A tyrosine on a strand near the start of the chain is the landmark of this site, with helices lying alongside it. The target is RelE, an addiction module toxin from a bacterium of the candidate phyla, and the binder is a 122-residue nanobody. All structures and binding outcomes described here come from computation, not experiment.

Target sequence: MKFIYTKGFQKSFEKLSPKQQSQVENTLKKFALDPLNIMLKNHALHGKLTGFRAIKAANDLRIVFREEQGYIFVVLINVGTHNQIY

Starting nanobody: QVQLQESGGGLVQAGGSLRLSCAASGRTSPLFAMGWFRQAPGKEREFVAAVVWILSETYNADSVKGRFTISRDNAKNTVSLQMNSLKPEDTAVYYCAAWRGGDVPGSEPDYWGQGTQVTVSS

Predicted structure:
């Protein structure tokens, strides 16, 4: 699995607290090992985010992504709280 | 803006070792990756190595795998390139580079250093 870090994702990531950044990093490690790990709550998004997916990094912290070629490539689109994402 | 300053270049005999360093200064918070490219006379600039802040992922060009090791010092936004088993073909100007996003190393870096000469004599 290869992560592609969009500039939008990086801008949102840099605004997170150090604790939140650590939570995202740990979540991406688990995601790279098993993108279908039930604890990640990996699910498709709808509406204006149709075509993207989300995983849960913490209680109110989500990572928005798009996968390609069966998770060979994962494009990280955004990260943030529920209100920041939609 | 971001400024990148290389150090550690010089002349070394084949089979020897050299350690390059690059320090980022200025508005460095948006940086998420740093790395090295090199350009020999009459050739195109080519990728050497990079490290991404998230997960500490590293990438090496095939020509330097097993010989060069990139490392990061998070406290100073500094990367180092340990170059072992140097060959005359490693002779080039080595440029530090930094990314704010994209496909590392495939995307064009956002910032470049001035370059440091590495010369490997036979």
């Amino acid at each position: 699995m290869k992560f592609i870090y969009t500039k939008g994702f990086q801008k949102s990531f840099e605004k997170l607290s150090p604790k939140q950044q650590s939570q995202v990093e740990n979540t991406l490690k688990k995601f790279a090992l098993d993108p279908l790990n039930i604890m990640l709550k990996n699910h498709a998004l709808h509406g204006k985010l149709t075509g993207f997916r989300a995983i849960k990094a913490a209680n109110d912290l989500r990572i928005v992504f798009r996968e390609e070629q069966g998770y060979i490539f994962v494009v990280l689109i955004n990260v943030g709280t529920h209100n920041q994402i939609y | 803006q971001v400024q990148l300053q290389e150090s550690g270049g010089g002349l070394v005999q084949a089979g020897g070792s050299l350690r390059l360093s690059c320090a980022a200064s200025g508005r460095t918070s948006p940086l998420f990756a740093m790395g090295w490219f090199r350009q020999a006379p009459g050739k195109e600039r080519e990728f050497v190595a990079a490290v991404v802040w998230i997960l500490s992922e590293t990438y090496n060009a095939d020509s330097v795998k097993g010989r060069f090791t990139i490392s990061r010092d998070n406290a100073k936004n500094t990367v180092s390139l340990q170059m072992n088993s140097l060959k005359p073909e490693d002779t080039a100007v080595y440029y530090c580079a930094a990314w704010r996003g994209g496909d590392v190393p495939g995307s064009e870096p956002d910032y470049w250093g001035q370059g440091t000469q590495v010369t490997v004599s036979s």

Residues are numbered sequentially along each chain, not by an antibody scheme. The landmark is the target's Tyr5, on a strand that includes Lys2, Phe3 and Ile4. Lys7, Gln10, Phe13 and Glu14 form one helical stretch, and Glu25, Leu28, Lys29 and Ala32 another. The nanobody meets them with its three binding loops, CDR1, CDR2 and CDR3. Every mutation is made in the binder, and each variant is built on and compared with the baseline, the best design so far.

## Variant 1: D110E

The binder's Asp110, in CDR3, forms a salt bridge with the target's Lys7. D110E keeps the charge and lengthens the side chain.

Predicted binding is about level with the baseline, so the mutation is not kept. Glu110 only grazes Lys7, which suggests that the original bridge contributes little.

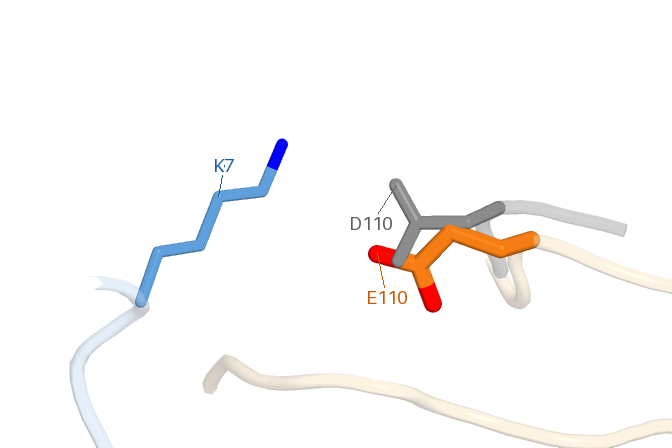
D110E beside Lys7, with the old side chain in gray, the new one in orange and target residues in blue. Only one of the repeated predictions is pictured each time, with dashes for its possible hydrogen bonds; the discussion ignores those that don't recur across predictions.

## Variant 2: L55R

Leu55 in CDR2 rests against the target's Phe3, Glu25, Leu28 and Lys29. L55R puts a long, positively charged side chain there.

Following this mutation, the modelled complex shows impaired binding, and the baseline stands. The binder can no longer be placed reliably. Although Glu25 offers an opposite charge, arginine probably suits neither the greasy Phe3 and Leu28 nor the positive Lys29.

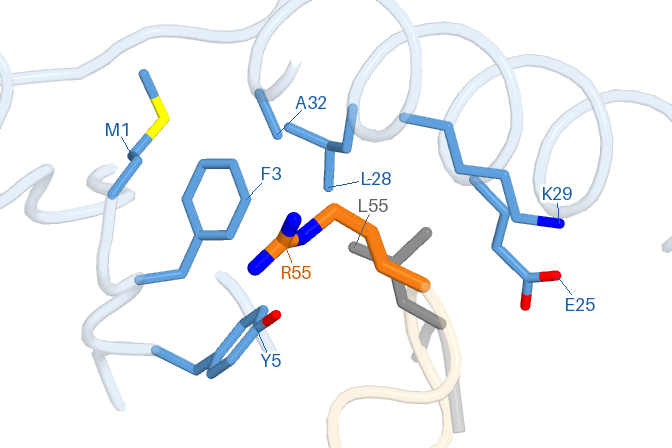
L55R with the target's Phe3, Glu25, Leu28 and Lys29.

## Variant 3: R100D

Arg100 in CDR3 makes only slight contact with the target's Gln10. R100D reverses its charge.

Predicted affinity after R100D is essentially unchanged, and we leave it behind. Asp100 brushes Lys7 and Gln10. Elsewhere, the binder's Arg27 gains a salt bridge to the target's Glu14, and its Trp53 meets Phe13 and Glu14. New contacts evidently need not add up to a better design.

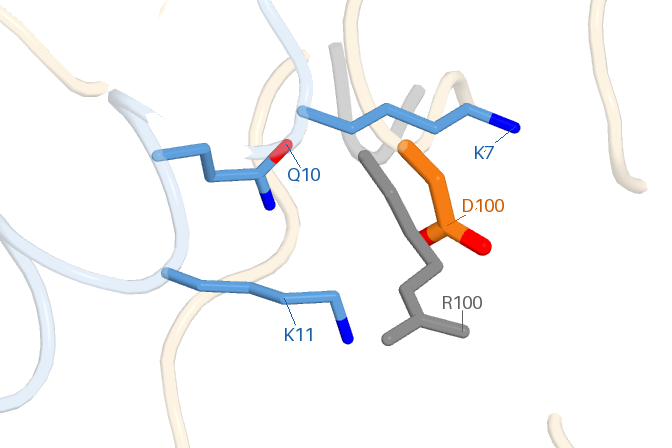
R100D near the target's Lys7, Gln10 and Lys11.

## Variant 4: F32I/W53K/R100K

Phe32 in CDR1 lies against the target's Tyr5 and Gln10. Trp53 in CDR2 has no lasting contact with the target, and Arg100 skims Gln10.

The predicted effect of F32I/W53K/R100K on affinity is beneficial, and this variant becomes the baseline. Ile32 keeps the phenylalanine's partners, Lys53 remains unengaged, and Lys100 lightly touches Lys7 and Gln10. The binder's Tyr59 now leans on the target's Lys2. These modest changes do not clearly explain the gain, and no single mutation can take the credit.

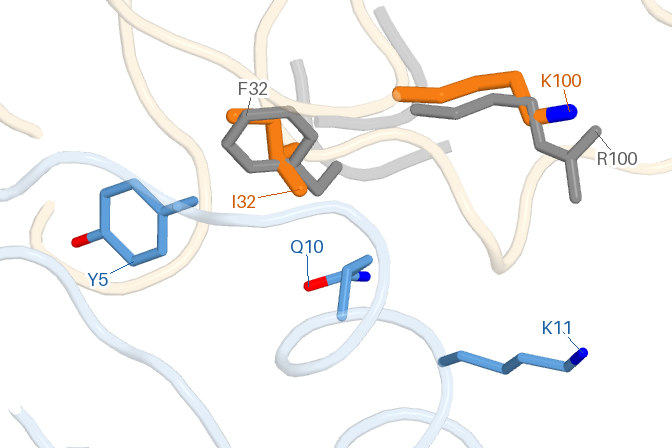
F32I and R100K with the target's Tyr5, Gln10 and Lys11.

## Variant 5: G102L

Gly102 in CDR3 makes a backbone-to-backbone hydrogen bond with the target's Tyr5. G102L adds a branched side chain at this point.

Predicted binding with G102L worsens sharply, and glycine stays. No dependable binding pose emerges. Pairing backbones requires a close approach, so leucine may crowd the strand or prevent a loop shape that glycine adopts easily.

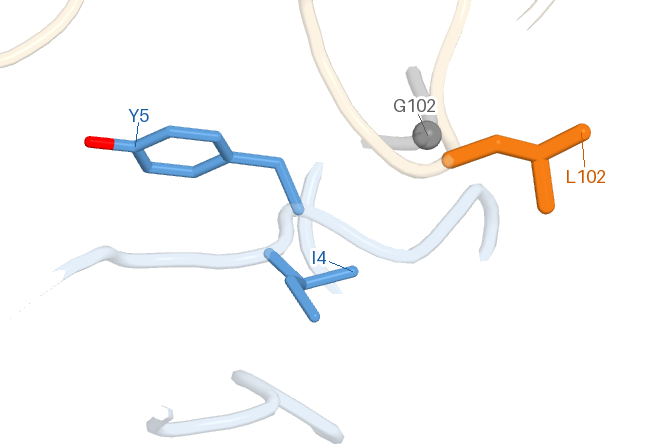
G102L beside the target's Ile4 and Tyr5.

## Variant 6: S29T/P30F/L55F

In CDR1, Ser29 hydrogen-bonds to the target's Glu14, and the backbone of Pro30 to Gln10. Leu55 sits against Phe3, Leu28 and Lys29.

With S29T/P30F/L55F, the binder is expected to bind much less strongly, so all three are dropped. Its position on the target becomes uncertain. Losing proline could loosen CDR1, and either phenylalanine could be too bulky, but this variant cannot separate those possibilities.

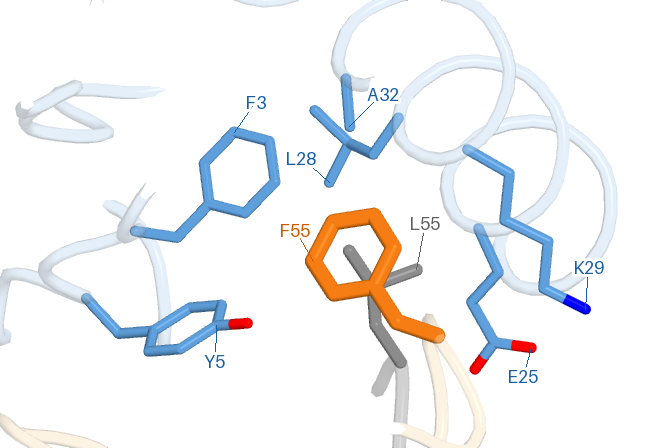
L55F with the target's Phe3, Leu28, Lys29 and their neighbors.

## Variant 7: I54N

Ile54 in CDR2 nestles against the target's Tyr5, Phe13 and Glu25. I54N substitutes a polar side chain of similar size.

Predicted binding falls far below the baseline, and isoleucine is retained. The model finds no convincing arrangement for the complex. An amide among aromatic rings probably gives up water without finding good replacement hydrogen bonds, whereas a hydrocarbon side chain is comfortable there.

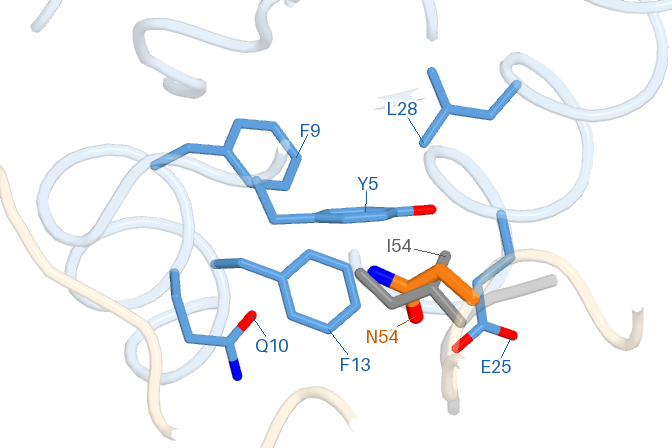
I54N overlaid on the baseline pose, with the target's Tyr5, Phe13 and Glu25.

## Variant 8: I32T/G102W/D103I

Ile32 contacts the target's Tyr5 and Gln10, and Gly102 pairs with the Tyr5 backbone. Asp103, next along CDR3, forms a salt bridge with the target's Lys2.

Following I32T/G102W/D103I, the complex shows severely impaired binding in the prediction, with no trustworthy pose, and the baseline stands. Given G102L, tryptophan at 102 could be enough to account for this. Making position 32 polar and removing the charge at 103 may also hurt, but neither is tested alone.

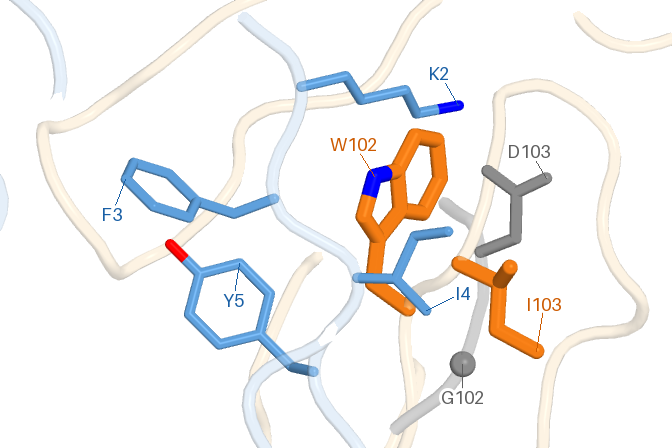
G102W and D103I overlaid on the baseline pose, beside the target's Lys2, Phe3, Ile4 and Tyr5.

## Variant 9: V52L

Val52 in CDR2 presses against the target's Tyr5. V52L makes it longer and moves its branch away from the backbone.

Computed affinity after V52L is reduced, and the mutation is discarded. The pose shifts, and Leu52 makes no consistent target contact. The binder's Ile54 trades Phe13 for Leu28, Ile32 leaves Gln10, and Glu57 loses its hydrogen bond to Tyr5. Leucine's extra reach seems to disturb how the loop sits.

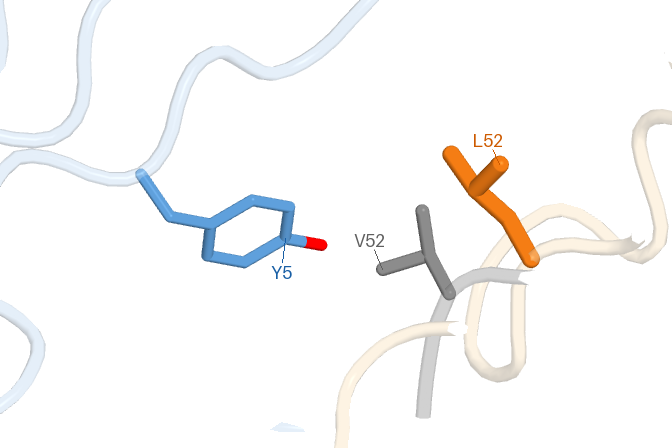
V52L beside the target's Tyr5.

## Variant 10: G101A

Gly101 in CDR3 lies just within reach of the target's Tyr5 and Lys7. G101A adds a methyl group.

The expected effect on affinity is beneficial, and G101A joins the baseline. Ala101 now rests on Lys7. The binder's Lys53 gains a salt bridge to Glu25, Leu55 reaches Ala32, and Lys100 forms a backbone hydrogen bond to Gln10. Meanwhile Ile32 parts from Gln10, Val52 from Tyr5, and Ile54 from Phe13.

The methyl probably fills a small gap and steadies CDR3, letting the interface resettle. Compare Gly102: neighboring glycines can have quite different surroundings.

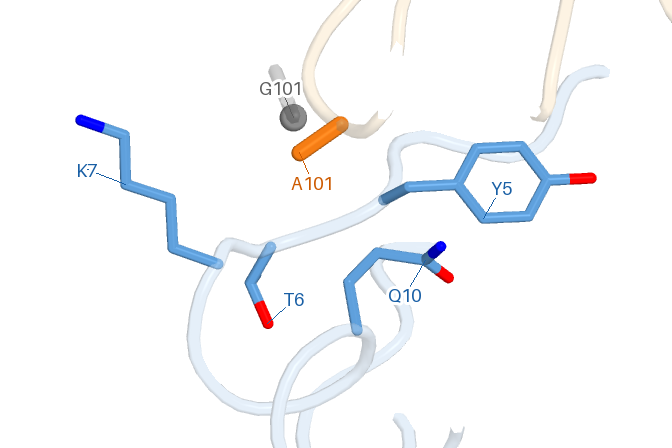
G101A with the target's Tyr5, Thr6, Lys7 and Gln10.

## Variant 11: I32A

Ile32 now contacts the target at Tyr5. I32A trims its side chain to a methyl group.

Predicted binding with I32A worsens, so isoleucine stays. Ala32 touches Gln10 instead of Tyr5. The binder's Val52 returns to Tyr5, Lys53 switches from Glu25 to Glu14, Ile54 exchanges Glu25 for Phe9, and Pro30 loses its hydrogen bond to Gln10. Alanine is likely too short to cover the tyrosine, and the rearrangement does not compensate.

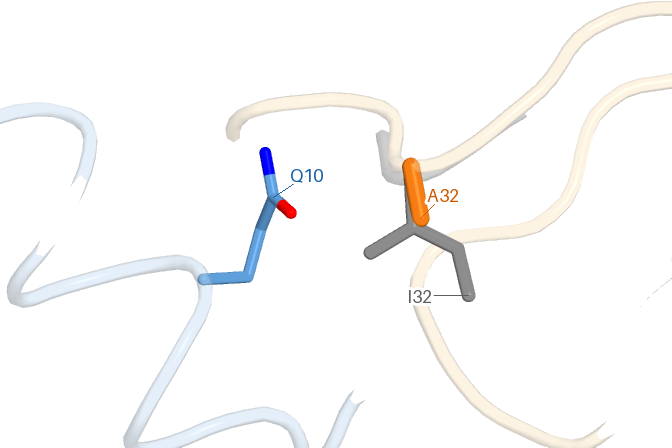
I32A near the target's Gln10, with the previous binder overlaid on the new pose.

## Variant 12: L55S/Y59H/K100R

Leu55 lies against the target's Phe3 and Ala32, while Tyr59 in CDR2 just reaches Lys2. Lys100 has a backbone hydrogen bond to Gln10 and a salt bridge to Glu14.

Carrying L55S/Y59H/K100R, the binder is predicted to bind far less strongly, and none of these is kept. It has no well-defined pose. Small, polar serine is a plausible culprit because it would leave a hydrophobic patch uncovered, though the other mutations may contribute.

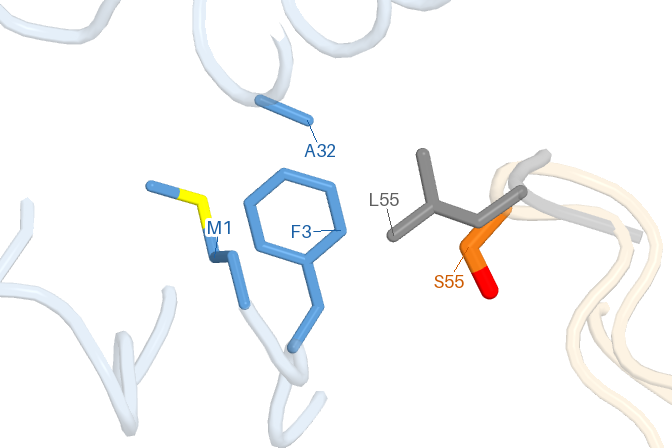
L55S overlaid on the baseline pose, with the target's Met1, Phe3 and Ala32.

## Variant 13: P30D/L55V/Y59F

Pro30 hydrogen-bonds through its backbone to the target's Gln10 and lies against Glu14. Leu55 covers Phe3 and Ala32, and Tyr59 grazes Lys2.

P30D/L55V/Y59F takes predicted binding far below the baseline, which stands. The modelled placement is too uncertain to read contacts from. Aspartate may be repelled by Glu14, and valine may be too short for leucine's patch, but we cannot apportion the blame.

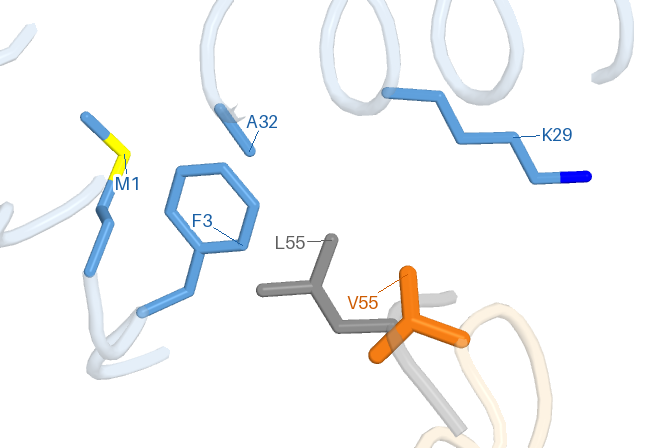
L55V overlaid on the baseline pose, with the target's Met1, Phe3, Lys29 and Ala32.

## Variant 14: I32W/K53N/L55Y

Ile32 sits on the target's Tyr5, Lys53 forms a salt bridge with Glu25, and Leu55 contacts Phe3 and Ala32.

Following I32W/K53N/L55Y, the modelled complex shows greatly impaired binding, and the set is rejected. No reliable pose is found. Asparagine cannot make a salt bridge, and the large rings may overfill their spaces. Ring chemistry alone is an unlikely problem at 32, where the starting design has phenylalanine.

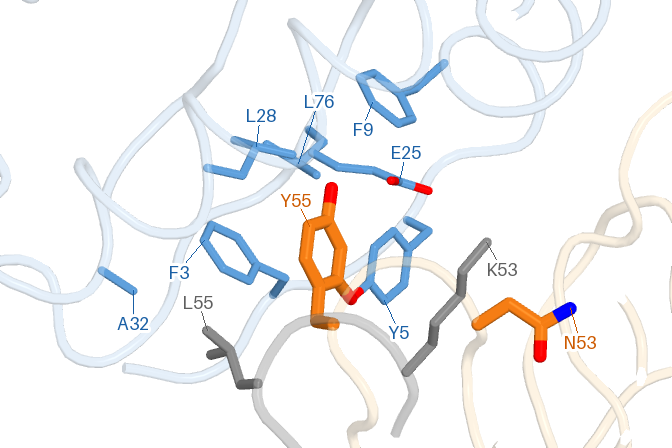
L55Y and K53N with the target's Phe3, Glu25, Leu28, Ala32 and their neighbors.

## Variant 15: I54W

Ile54 now lies among the target's Tyr5, Glu25, Leu28 and Lys29. I54W introduces the largest aromatic side chain.

Predicted affinity after I54W is greatly reduced, and the baseline stands. Trp54 spreads across Tyr5, Phe9, Gln10, Phe13 and Glu25. The binder's Ile32 regains Gln10, Val52 regains Tyr5, and Leu55 moves from Ala32 to Leu28. However, Lys53 loses its bridge to Glu25, and Lys100 its hydrogen bond to Gln10.

The ring appears to make room at its neighbors' expense. Together with I54N, this suggests that position 54 needs both hydrophobicity and moderate size.

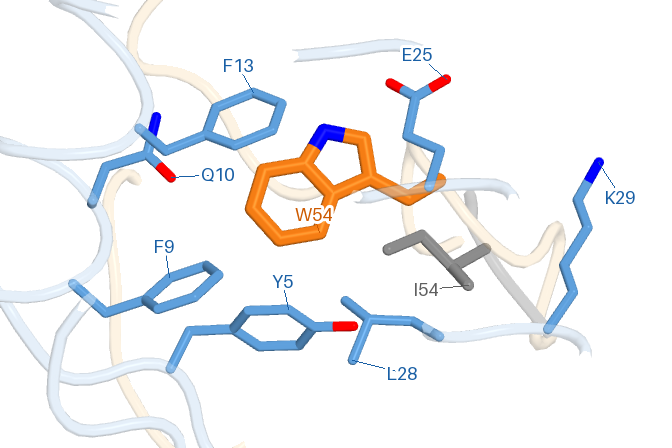
I54W among the target's Tyr5, Phe9, Gln10, Phe13 and Glu25.

## Variant 16: V52T

Val52 now only skims the target's Tyr5. V52T keeps its branched shape while replacing a methyl with a hydroxyl.

The predicted effect on affinity is strongly beneficial, and this becomes the baseline. Thr52 has no persistent target contact, so the contacts do not explain the gain. One possibility, consistent with V52L, is that CDR2 needs a compact residue here and that the hydroxyl helps support the loop.

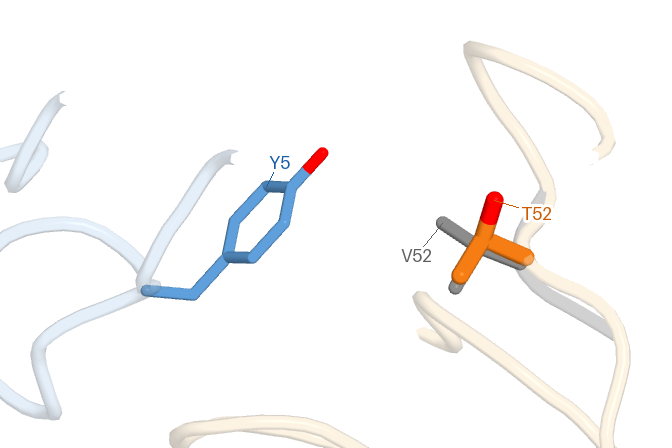
V52T beside the target's Tyr5.

## Variant 17: G106D

Gly106 in CDR3 makes no regular contact with the target. G106D adds a short acidic side chain.

Predicted binding with G106D holds about steady, and the mutation is not carried forward. Asp106 also stays clear of the target, which probably explains why the charge is tolerated without helping.

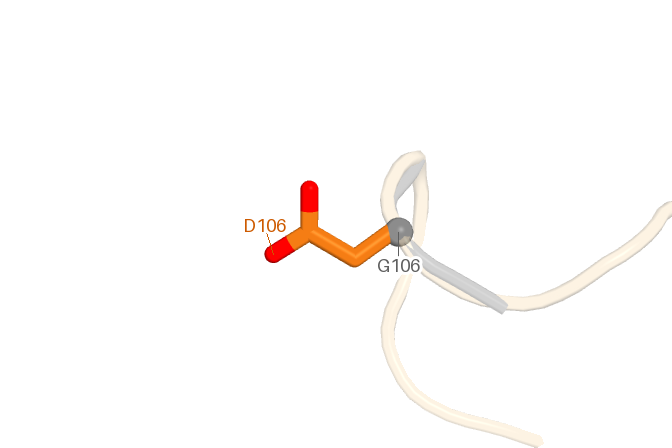
G106D, with no target residue close enough to be drawn.

## Variant 18: P30L/K53R/L55M

Pro30 contacts the target's Glu14 and hydrogen-bonds to Gln10. Lys53 pairs with Glu25, and Leu55 rests on Phe3 and Ala32.

With P30L/K53R/L55M, the binder is expected to bind much less strongly, and the baseline stands. The pose shifts. Leu30 keeps proline's contacts, but Arg53 has no stable partner, and Met55 lies on Phe3, Leu28 and Lys29. The binder's Ser29 gains a hydrogen bond to Glu14, Ile32 touches Gln10, and Ile54 trades Leu28 for Phe13, while Lys100 loses both Gln10 and Glu14. The lost salt bridges may underlie the decline, though no single mutation can be blamed.

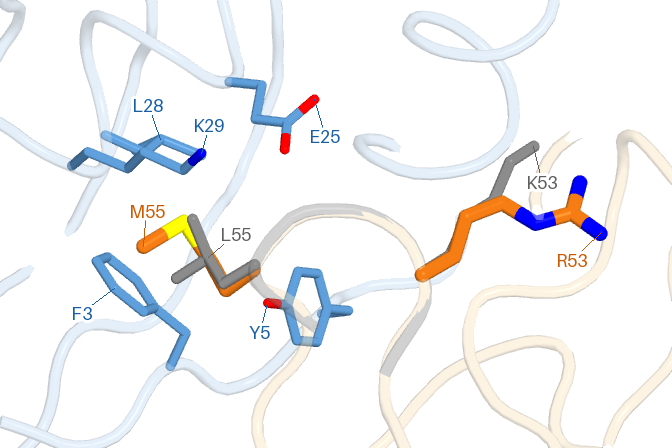
L55M and K53R with the target's Phe3, Glu25, Leu28 and Lys29, the previous binder overlaid on the new pose.

## The resulting design

The best design overall is variant 16, carrying F32I/V52T/W53K/R100K/G101A. It is predicted to bind far better than the starting nanobody, and its interface is modelled with confidence.

Final nanobody: QVQLQESGGGLVQAGGSLRLSCAASGRTSPLIAMGWFRQAPGKEREFVAAVTKILSETYNADSVKGRFTISRDNAKNTVSLQMNSLKPEDTAVYYCAAWKAGDVPGSEPDYWGQGTQVTVSS

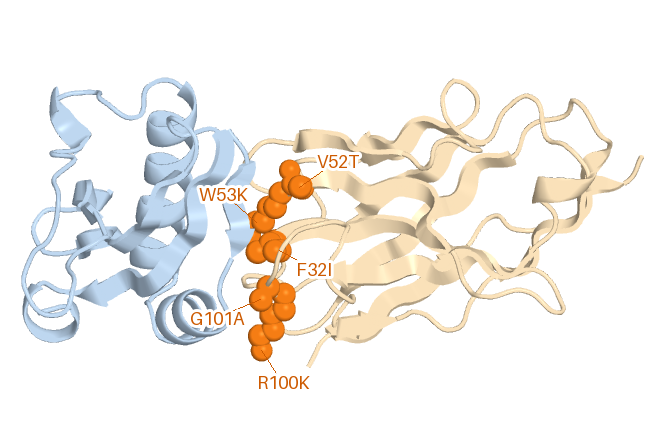
The whole final complex, with the target in pale blue, the binder in pale orange and side chains that differ from the start as orange spheres.

## What this target wants

The predictions favor a CDR3 that lies close along the target's strand. The binder's Gly102 pairs with the Tyr5 backbone, Val104 makes a backbone hydrogen bond to Lys2, and Asp103 forms a salt bridge with Lys2 while touching Ile4. Glycine is preferred at 102, while alanine is preferred at 101, against Lys7.

They also favor medium-sized hydrophobic side chains on the binder: Ile32 on Tyr5, Ile54 against Glu25 and Leu28, and Leu55 on Phe3 and Ala32. Compact threonine does best of the residues tried at 52, despite making no steady contact.

Polar contacts complete the modelled interface. The binder's Lys53 pairs with Glu25 and its Lys100 with Glu14, while the backbones of Pro30 and Lys100 bond to Gln10. Their individual contributions are not isolated. The tested changes at binder positions 106 and 110 make little difference.

The predictions argue against bulk at 102, a polar or oversized residue at 54, leucine at 52, alanine at 32 and arginine at 55. Every variant that replaces Leu55 or Pro30 fares worse, although only L55R is tested alone. Above all, they favor a close fit that preserves neighboring interactions over a larger side chain that merely touches more of the target.